# Reworking a nanobody against a bacterial phosphoesterase

The nanobody covered a patch of a bacterial phosphoesterase made of largely hydrophobic strands, flanked by helices and by loops bearing charged side chains. All structures and changes in binding described here were computed from modelled interfaces, not measured.

Target sequence: MSAEEPRTARIGVISDTHGHLGAEALEALAGVDHIIHAGDIGNPSILMELEAIAPVTAVLGNGDSALAVFGLRAVERVVVAGIRFLVVHIPADVVRRQDVDVIVVGHTHRPQVRRDDGVLYVNPGSPSRSRGDGHTIALIDIVDGRADARIVPLDRA

Starting nanobody: QVQLVESGGGVVQTGDSLMLSCTVSGHISSRAAMGWFRQTPRKQREFVAAISGRGIVTIYGNSVKGRFTVSRDNAKNMVYLRMNSLKPEDTAVYFCAVDENAFRLNRLPESYDYWGQGTQVTVSS

Co-folded model of the target and the binder:
Amino acid sequence: MSAEEPRTARIGVISDTHGHLGAEALEALAGVDHIIHAGDIGNPSILMELEAIAPVTAVLGNGDSALAVFGLRAVERVVVAGIRFLVVHIPADVVRRQDVDVIVVGHTHRPQVRRDDGVLYVNPGSPSRSRGDGHTIALIDIVDGRADARIVPLDRA
Amino acid sequence: QVQLVESGGGVVQTGDSLMLSCTVSGHISSRAAMGWFRQTPRKQREFVAAISGRGIVTIYGNSVKGRFTVSRDNAKNMVYLRMNSLKPEDTAVYFCAVDENAFRLNRLPESYDYWGQGTQVTVSS
């Protein structure tokens, strides 16, 4: 891999599955290059379902203490296609760092995408437990060293 | 039969850079992840870095974040660790390892199937 060439990737971003992952979420994630799960996974079967689609980065949510035995951590830092990600479940636990391009959180079940001082902030919402904003995931597209996110609604019109 | 051979170790001064290489021979899965670990006497192996099979995903140990970069060249079956801003605390034997069926990048040595013999890095003050 060469760091001087931009790389293209599509990342599925999901959170707060709470042990349930429906067909609409799996269909929306089809074909992605990587999956980030921002916590409150619920049980190990969720990871197995996601791993059938793409390699997974996952963090522990506040309800996931039993999953620590699988080597999951509360905070993860990963680099995907040259873009530096910080993943942590609870938004208040974010420690902003100058070496981060994208911050992924969950917990609130409320989807959000915003950019602040060049840092992309993503909360994918929940595919299974809506708090008034429908069931959602997010997709992040990396093109030419730039990451852009969008919320993907899973509820049928 | 999978074999891993590390090279590029040596003695350097604090603040120097060094690049380690790992040559992989034999057949491994196209999704095989590669990891770098290090060990000092009387300590468990410490996770340094890992890279996914396609090379697009990397993770780092906390003590090396921002200073070390892992990369791979699948056409040459090579994995690299570029180490910048070296400190005496980076002194260790560095090992390359393969997680042949990696569904996620793993920081635990127990998840890796094949290991090299190691190369010594010594950072003097």

Numbering runs sequentially along each chain, without an antibody scheme. The binder's CDR2 lay along target residues Val78 to Ala81, while CDR3 reached target Glu51, Val56 and the stretch from Phe70 to Glu76. Each trial altered the binder and was compared with the baseline, the best design up to that point.

## Trial 1: Phe51, Tyr54, Ile57 and Asp104

Phenylalanine in place of Ile51, tyrosine in place of Arg54, isoleucine in place of Val57 and aspartate in place of Arg104 were together predicted to be severely damaging. No reliable pose emerged. In the baseline, Arg54 formed a salt bridge with target Asp33, Val57 rested on target His34 and Val80, and Arg104 hydrogen-bonded to the target's Phe70 backbone. Any of these could have suffered.

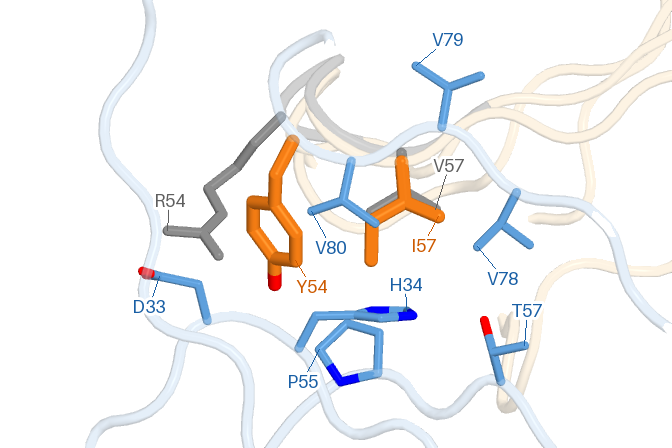
Tyr54 and Ile57, overlaid on the baseline pose near target Asp33, His34 and Val80, with old side chains gray, new ones orange and target residues blue. Only one of the repeated predictions is pictured each time, with dashes for its possible hydrogen bonds; some don't hold up in repeat predictions, and the text doesn't count them.

## Trial 2: Ala55, Gln107 and Tyr108

With alanine in place of Gly55, glutamine in place of Arg107 and tyrosine in place of Leu108, the nanobody was expected to be a much weaker binder. Its placement became uncertain. Gly55 and Leu108 had only grazed the target, but Arg107 had paired with target Glu76, a salt bridge that neutral glutamine cannot make.

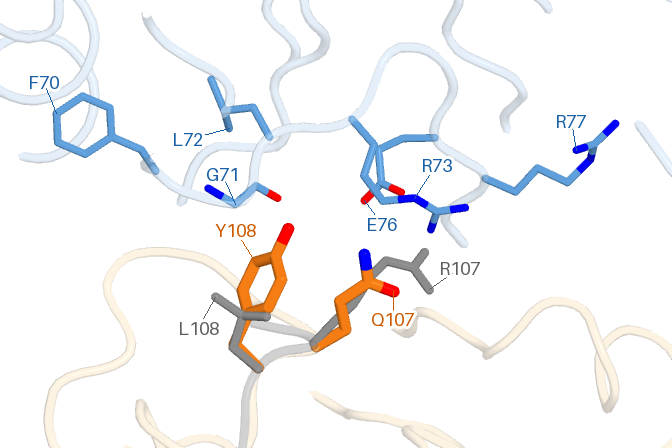
Gln107 and Tyr108, overlaid on the baseline pose near target Gly71, Arg73 and Glu76.

## Trial 3: Thr52

Threonine in place of Ser52 was predicted to be tolerated, with no real gain. Serine had made no steady contact; threonine brushed target Pro55, and the pose shifted. The baseline stayed.

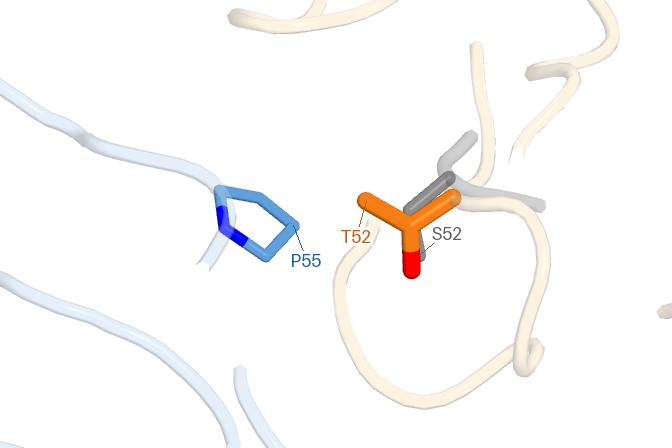
Thr52 beside target Pro55.

## Trial 4: Lys55, Val59 and Tyr103

Lysine in place of Gly55, valine in place of Ile59 and tyrosine in place of Phe103 gave what was expected to be a far weaker binder. Ile59 had leaned on target Val78, and Phe103 on target Glu51. Without a dependable pose, the fate of those contacts was unknown.

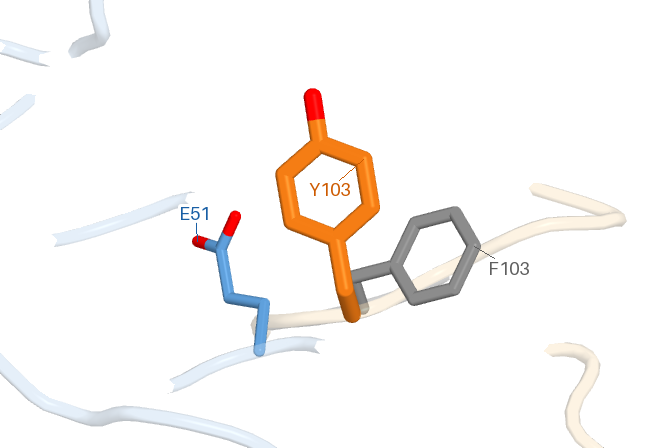
Tyr103 near target Glu51.

## Trial 5: Leu56, Leu59 and Glu107

Combining leucine in place of Ile56, leucine in place of Ile59 and glutamate in place of Arg107 was predicted to be highly damaging. The complex could not be modelled confidently. The leucines kept CDR2 hydrophobic, whereas glutamate reversed the charge facing target Glu76, plausibly turning attraction into repulsion.

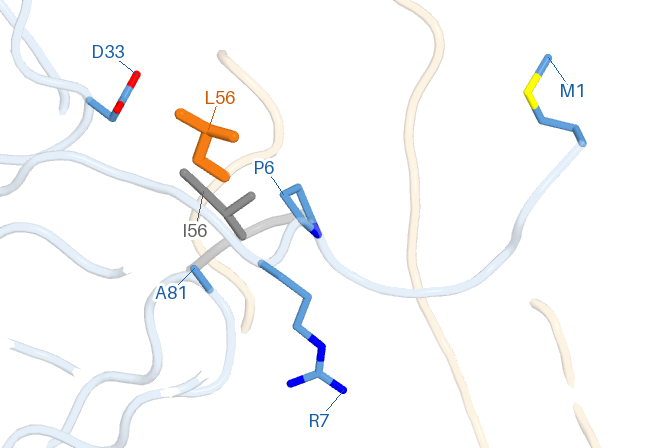
Leu56 near target Arg7, Asp33 and Ala81.

## Trial 6: Pro55, Lys57 and Val59

A variant with proline in place of Gly55, lysine in place of Val57 and valine in place of Ile59 was expected to be a much weaker binder. It found no convincing position. Proline restricts the backbone, and lysine brought charge to where valine had met target His34 and Val80; either might have disturbed CDR2.

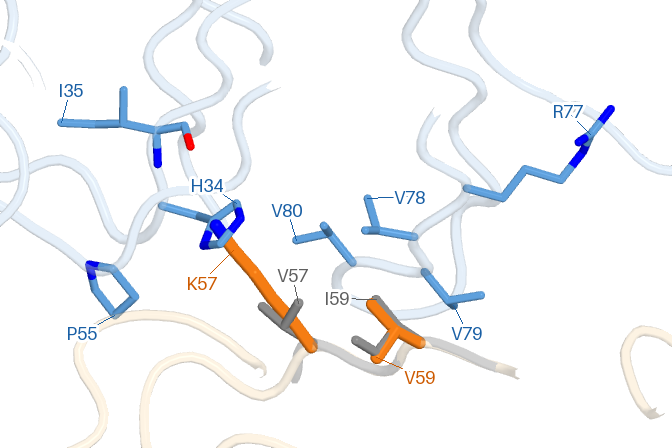
Lys57 and Val59, overlaid on the baseline pose near target His34, Val78 and Val80.

## Trial 7: Ser58

Serine in place of Thr58 was predicted to be advantageous and became the baseline. Both residues made the same main-chain hydrogen bond with target Val79, so the contacts did not explain the gain.

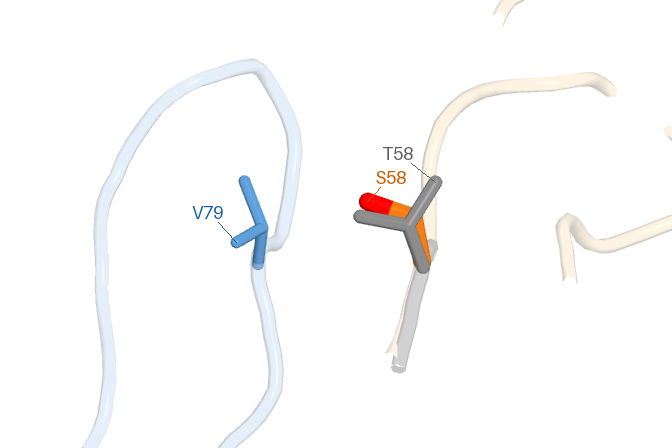
Ser58 beside target Val79.

## Trial 8: Leu54, Asn55 and Leu59

Leucine in place of Arg54, asparagine in place of Gly55 and leucine in place of Ile59 were jointly predicted to be very damaging. No trustworthy pose remained. Leucine could not keep the salt bridge to target Asp33, and although Gly55 had no steady contact, its flexibility may have mattered.

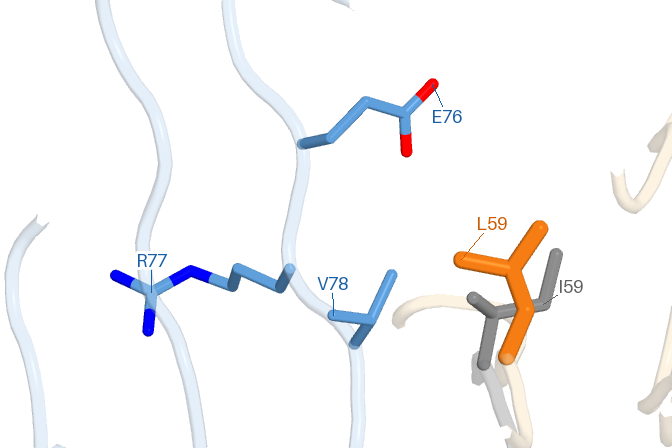
Leu59 near target Glu76, Arg77 and Val78.

## Trial 9: Ser53, Leu56 and Pro103

With serine in place of Gly53, leucine in place of Ile56 and proline in place of Phe103, the design was expected to be a stronger binder, and all three were carried forward. Ile56 had by now rested against target Asp33; leucine also reached target Ala9, Val80 and Ala81, keeping the backbone bond to Ala81. Pro103 preserved the packing on target Glu51 and the backbone bond to target Val56, while Ser53 made no lasting contact. Broader hydrophobic packing may have helped, but no substitution was tested alone.

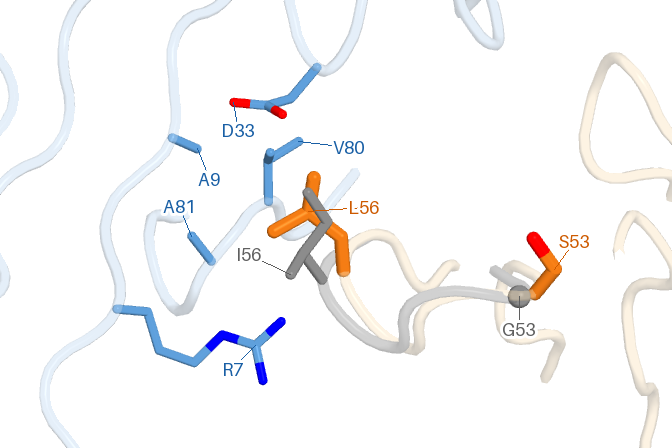
Leu56 and Ser53, with target Ala9, Asp33, Val80 and Ala81.

## Trial 10: Pro55, Gly58 and Trp107

Proline in place of Gly55, glycine in place of Ser58 and tryptophan in place of Arg107 were predicted to be severely damaging as a set. The binding mode was unresolved. Tryptophan offered no charge for target Glu76, and glycine may have loosened the segment bonded to target Val79.

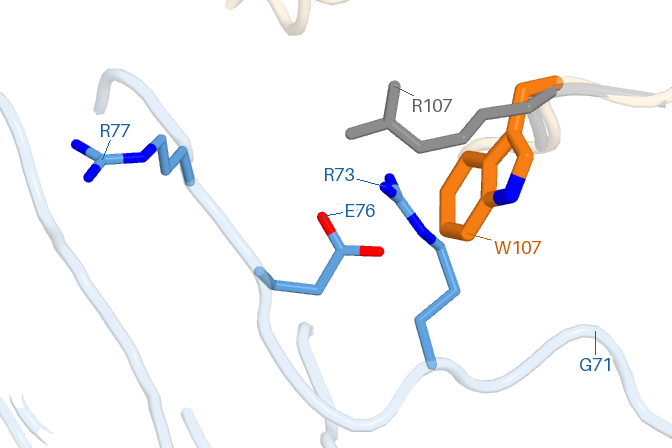
Trp107, overlaid on the baseline pose near target Arg73 and Glu76.

## Trial 11: Asn54

Asparagine in place of Arg54 was predicted to be tolerated, leaving the baseline unchanged. The salt bridge to target Asp33 gave way to a hydrogen bond with that residue's backbone, and binder Arg31 gained one to the target's Glu51 backbone. The salt bridge therefore seemed dispensable.

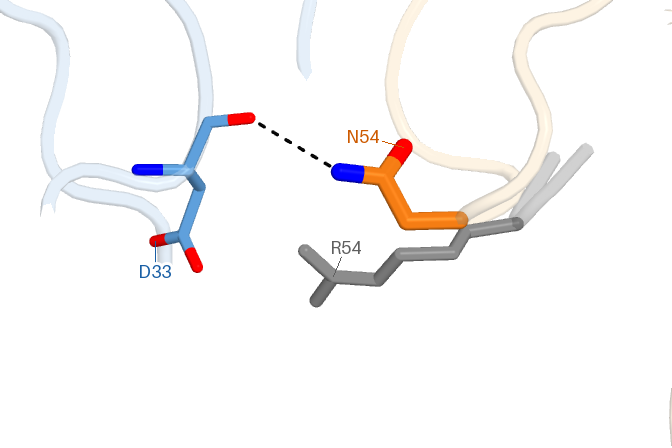
Asn54 beside target Asp33.

## Trial 12: Val55, Gly56 and Tyr104

A design carrying valine in place of Gly55, glycine in place of Leu56 and tyrosine in place of Arg104 was expected to be a far weaker binder. It could not be placed reliably. Glycine removed leucine's packing surface, and tyrosine lacked the charge of Arg104, which in this baseline paired with target Glu51 and lay against target Val56 and Leu72.

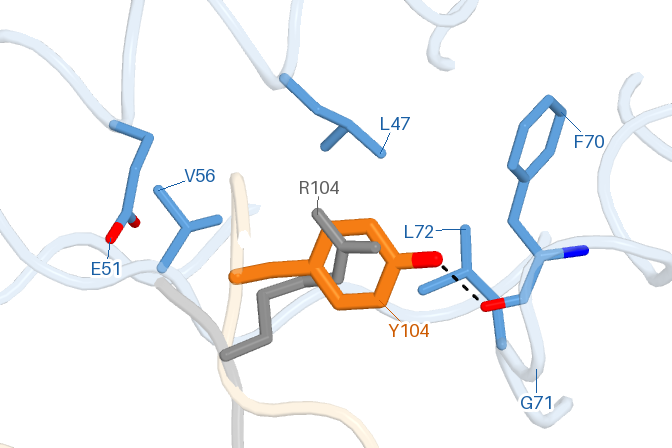
Tyr104 near target Glu51, Val56 and Leu72.

## Trial 13: Glu99

Glutamate in place of Asp99 was predicted to be neutral and was not adopted here. Neither acidic side chain steadily touched the target.

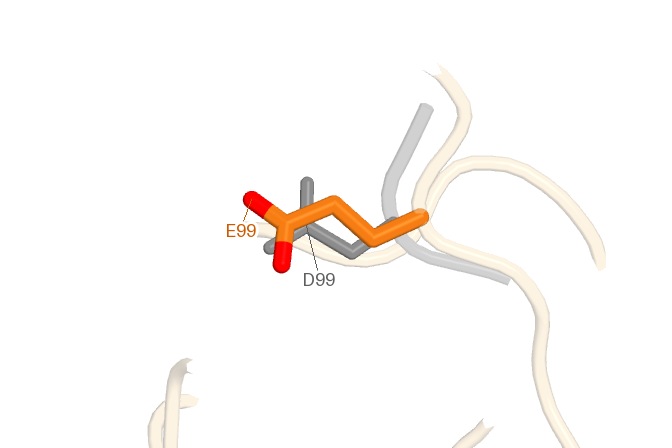
Glu99, with no target residue close enough to draw.

## Trial 14: Glu58, Val59 and Asp103

Together, glutamate in place of Ser58, valine in place of Ile59 and aspartate in place of Pro103 were predicted to be tolerated, without displacing the baseline. Glu58 added packing on target Val79, and Val59 still met target Val78. Asp103 kept proline's contacts but put a negative charge near target Glu51. Gains and costs may have cancelled.

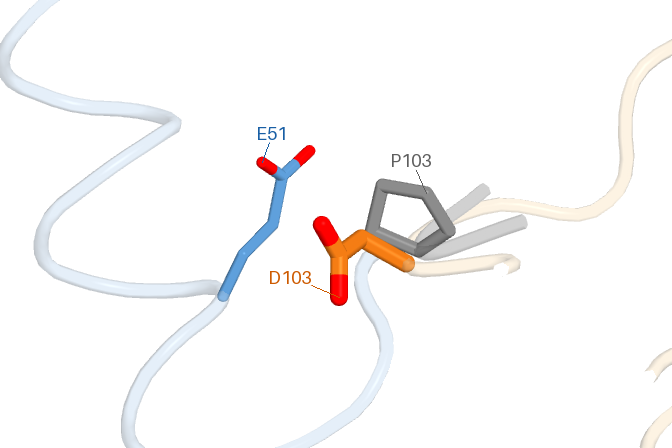
Asp103 beside target Glu51.

## Trial 15: Ala111

With alanine in place of Ser111, predicted binding was essentially unchanged, and the baseline stood. Neither residue engaged the target consistently.

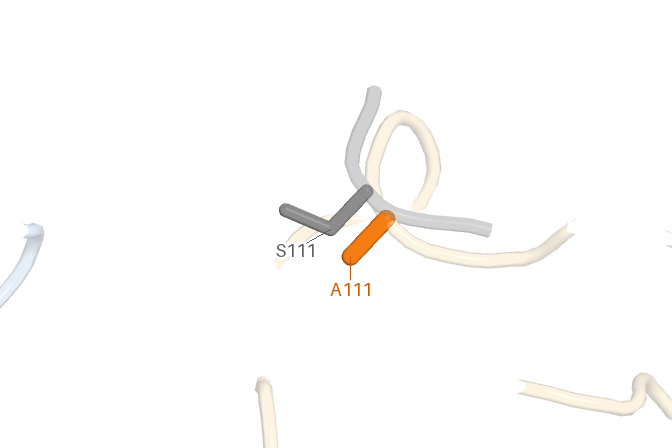
Ala111, with no target residue near enough to show.

## Trial 16: Asn54, Glu58, Glu99 and Asp108

Asparagine in place of Arg54, glutamate in place of Ser58, glutamate in place of Asp99 and aspartate in place of Leu108 were collectively predicted to be advantageous, and made the new baseline. Glu58 kept the backbone bond to target Val79 and added packing there. However, Asn54 only skimmed target Asp33, Glu99 and Asp108 made no steady contact, and binder Leu56 lost its packing on target Ala9 and Val80. The contacts did not readily account for the improvement.

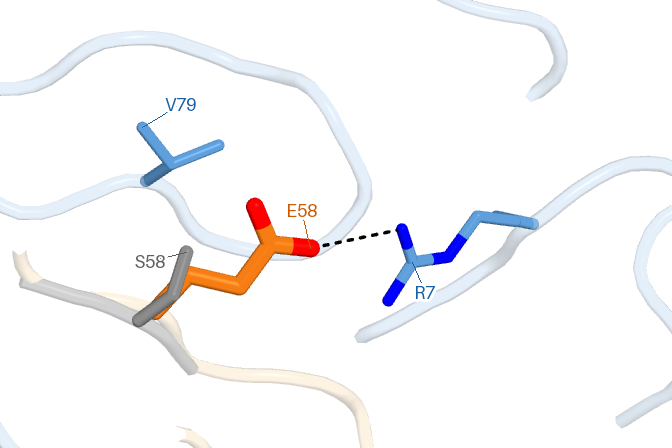
Glu58 with target Arg7 and Val79.

## Trial 17: Asn56, Leu59 and Gly103

Asparagine in place of Leu56, leucine in place of Ile59 and glycine in place of Pro103 yielded what was expected to be a weaker binder. The backbone bonds to target Ala81 and Val56 survived, but packing on target Asp33 and Glu51 disappeared, and Leu59 only brushed target Val78. Those bonds apparently needed side-chain support.

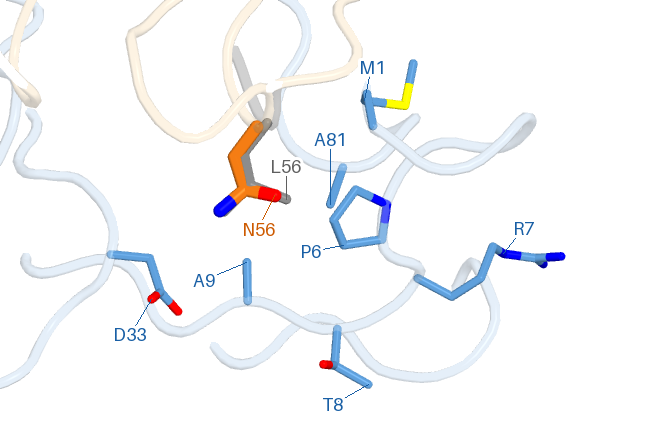
Asn56 near target Arg7, Asp33 and Ala81.

## Trial 18: Ser56, Val58, Phe59 and Leu107

Serine in place of Leu56, valine in place of Glu58, phenylalanine in place of Ile59 and leucine in place of Arg107 were predicted to be highly damaging in combination. No credible pose was found. The substitutions reshaped the CDR2 face that met target Val78 to Ala81 and removed the charged partner of target Glu76.

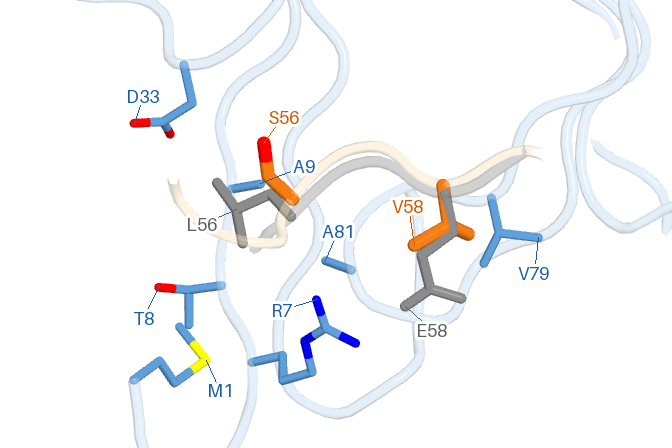
Ser56 and Val58, overlaid on the baseline pose near target Asp33, Val79 and Ala81.

## The final design and what the target wants

The best design came from trial 16. It carried Ser53, Asn54, Leu56, Glu58, Glu99, Pro103 and Asp108, had a confidently modelled interface, and was expected to be a far stronger binder than the starting nanobody.

Final nanobody: QVQLVESGGGVVQTGDSLMLSCTVSGHISSRAAMGWFRQTPRKQREFVAAISSNGLVEIYGNSVKGRFTVSRDNAKNMVYLRMNSLKPEDTAVYFCAVEENAPRLNRDPESYDYWGQGTQVTVSS

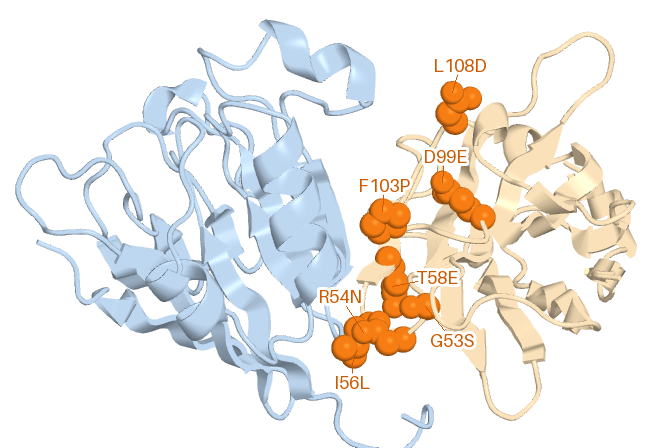
The final complex, with the target pale blue, the binder pale orange and side chains that differ from the start as orange spheres.

The predictions favored a CDR2 held by backbone bonds from binder positions 56 and 58 to target Ala81 and Val79. Around these they favored aliphatic side chains: leucine at 56, valine at 57, and isoleucine or perhaps valine at 59. Position 58 accepted serine or glutamate, and 54 needed no positive charge. In CDR3, they favored a residue at 103, such as proline, that packed on target Glu51 and bonded through its backbone to target Val56, with arginines at 104 and 107 to pair with target Glu51 and Glu76.

The predictions argued against trimming the packing at 56 and 103 together, and against replacing binder Gly55, Val57, Arg104 or Arg107. Every variant altering one of those four fared far worse, although always alongside other substitutions, so their individual importance remained an inference.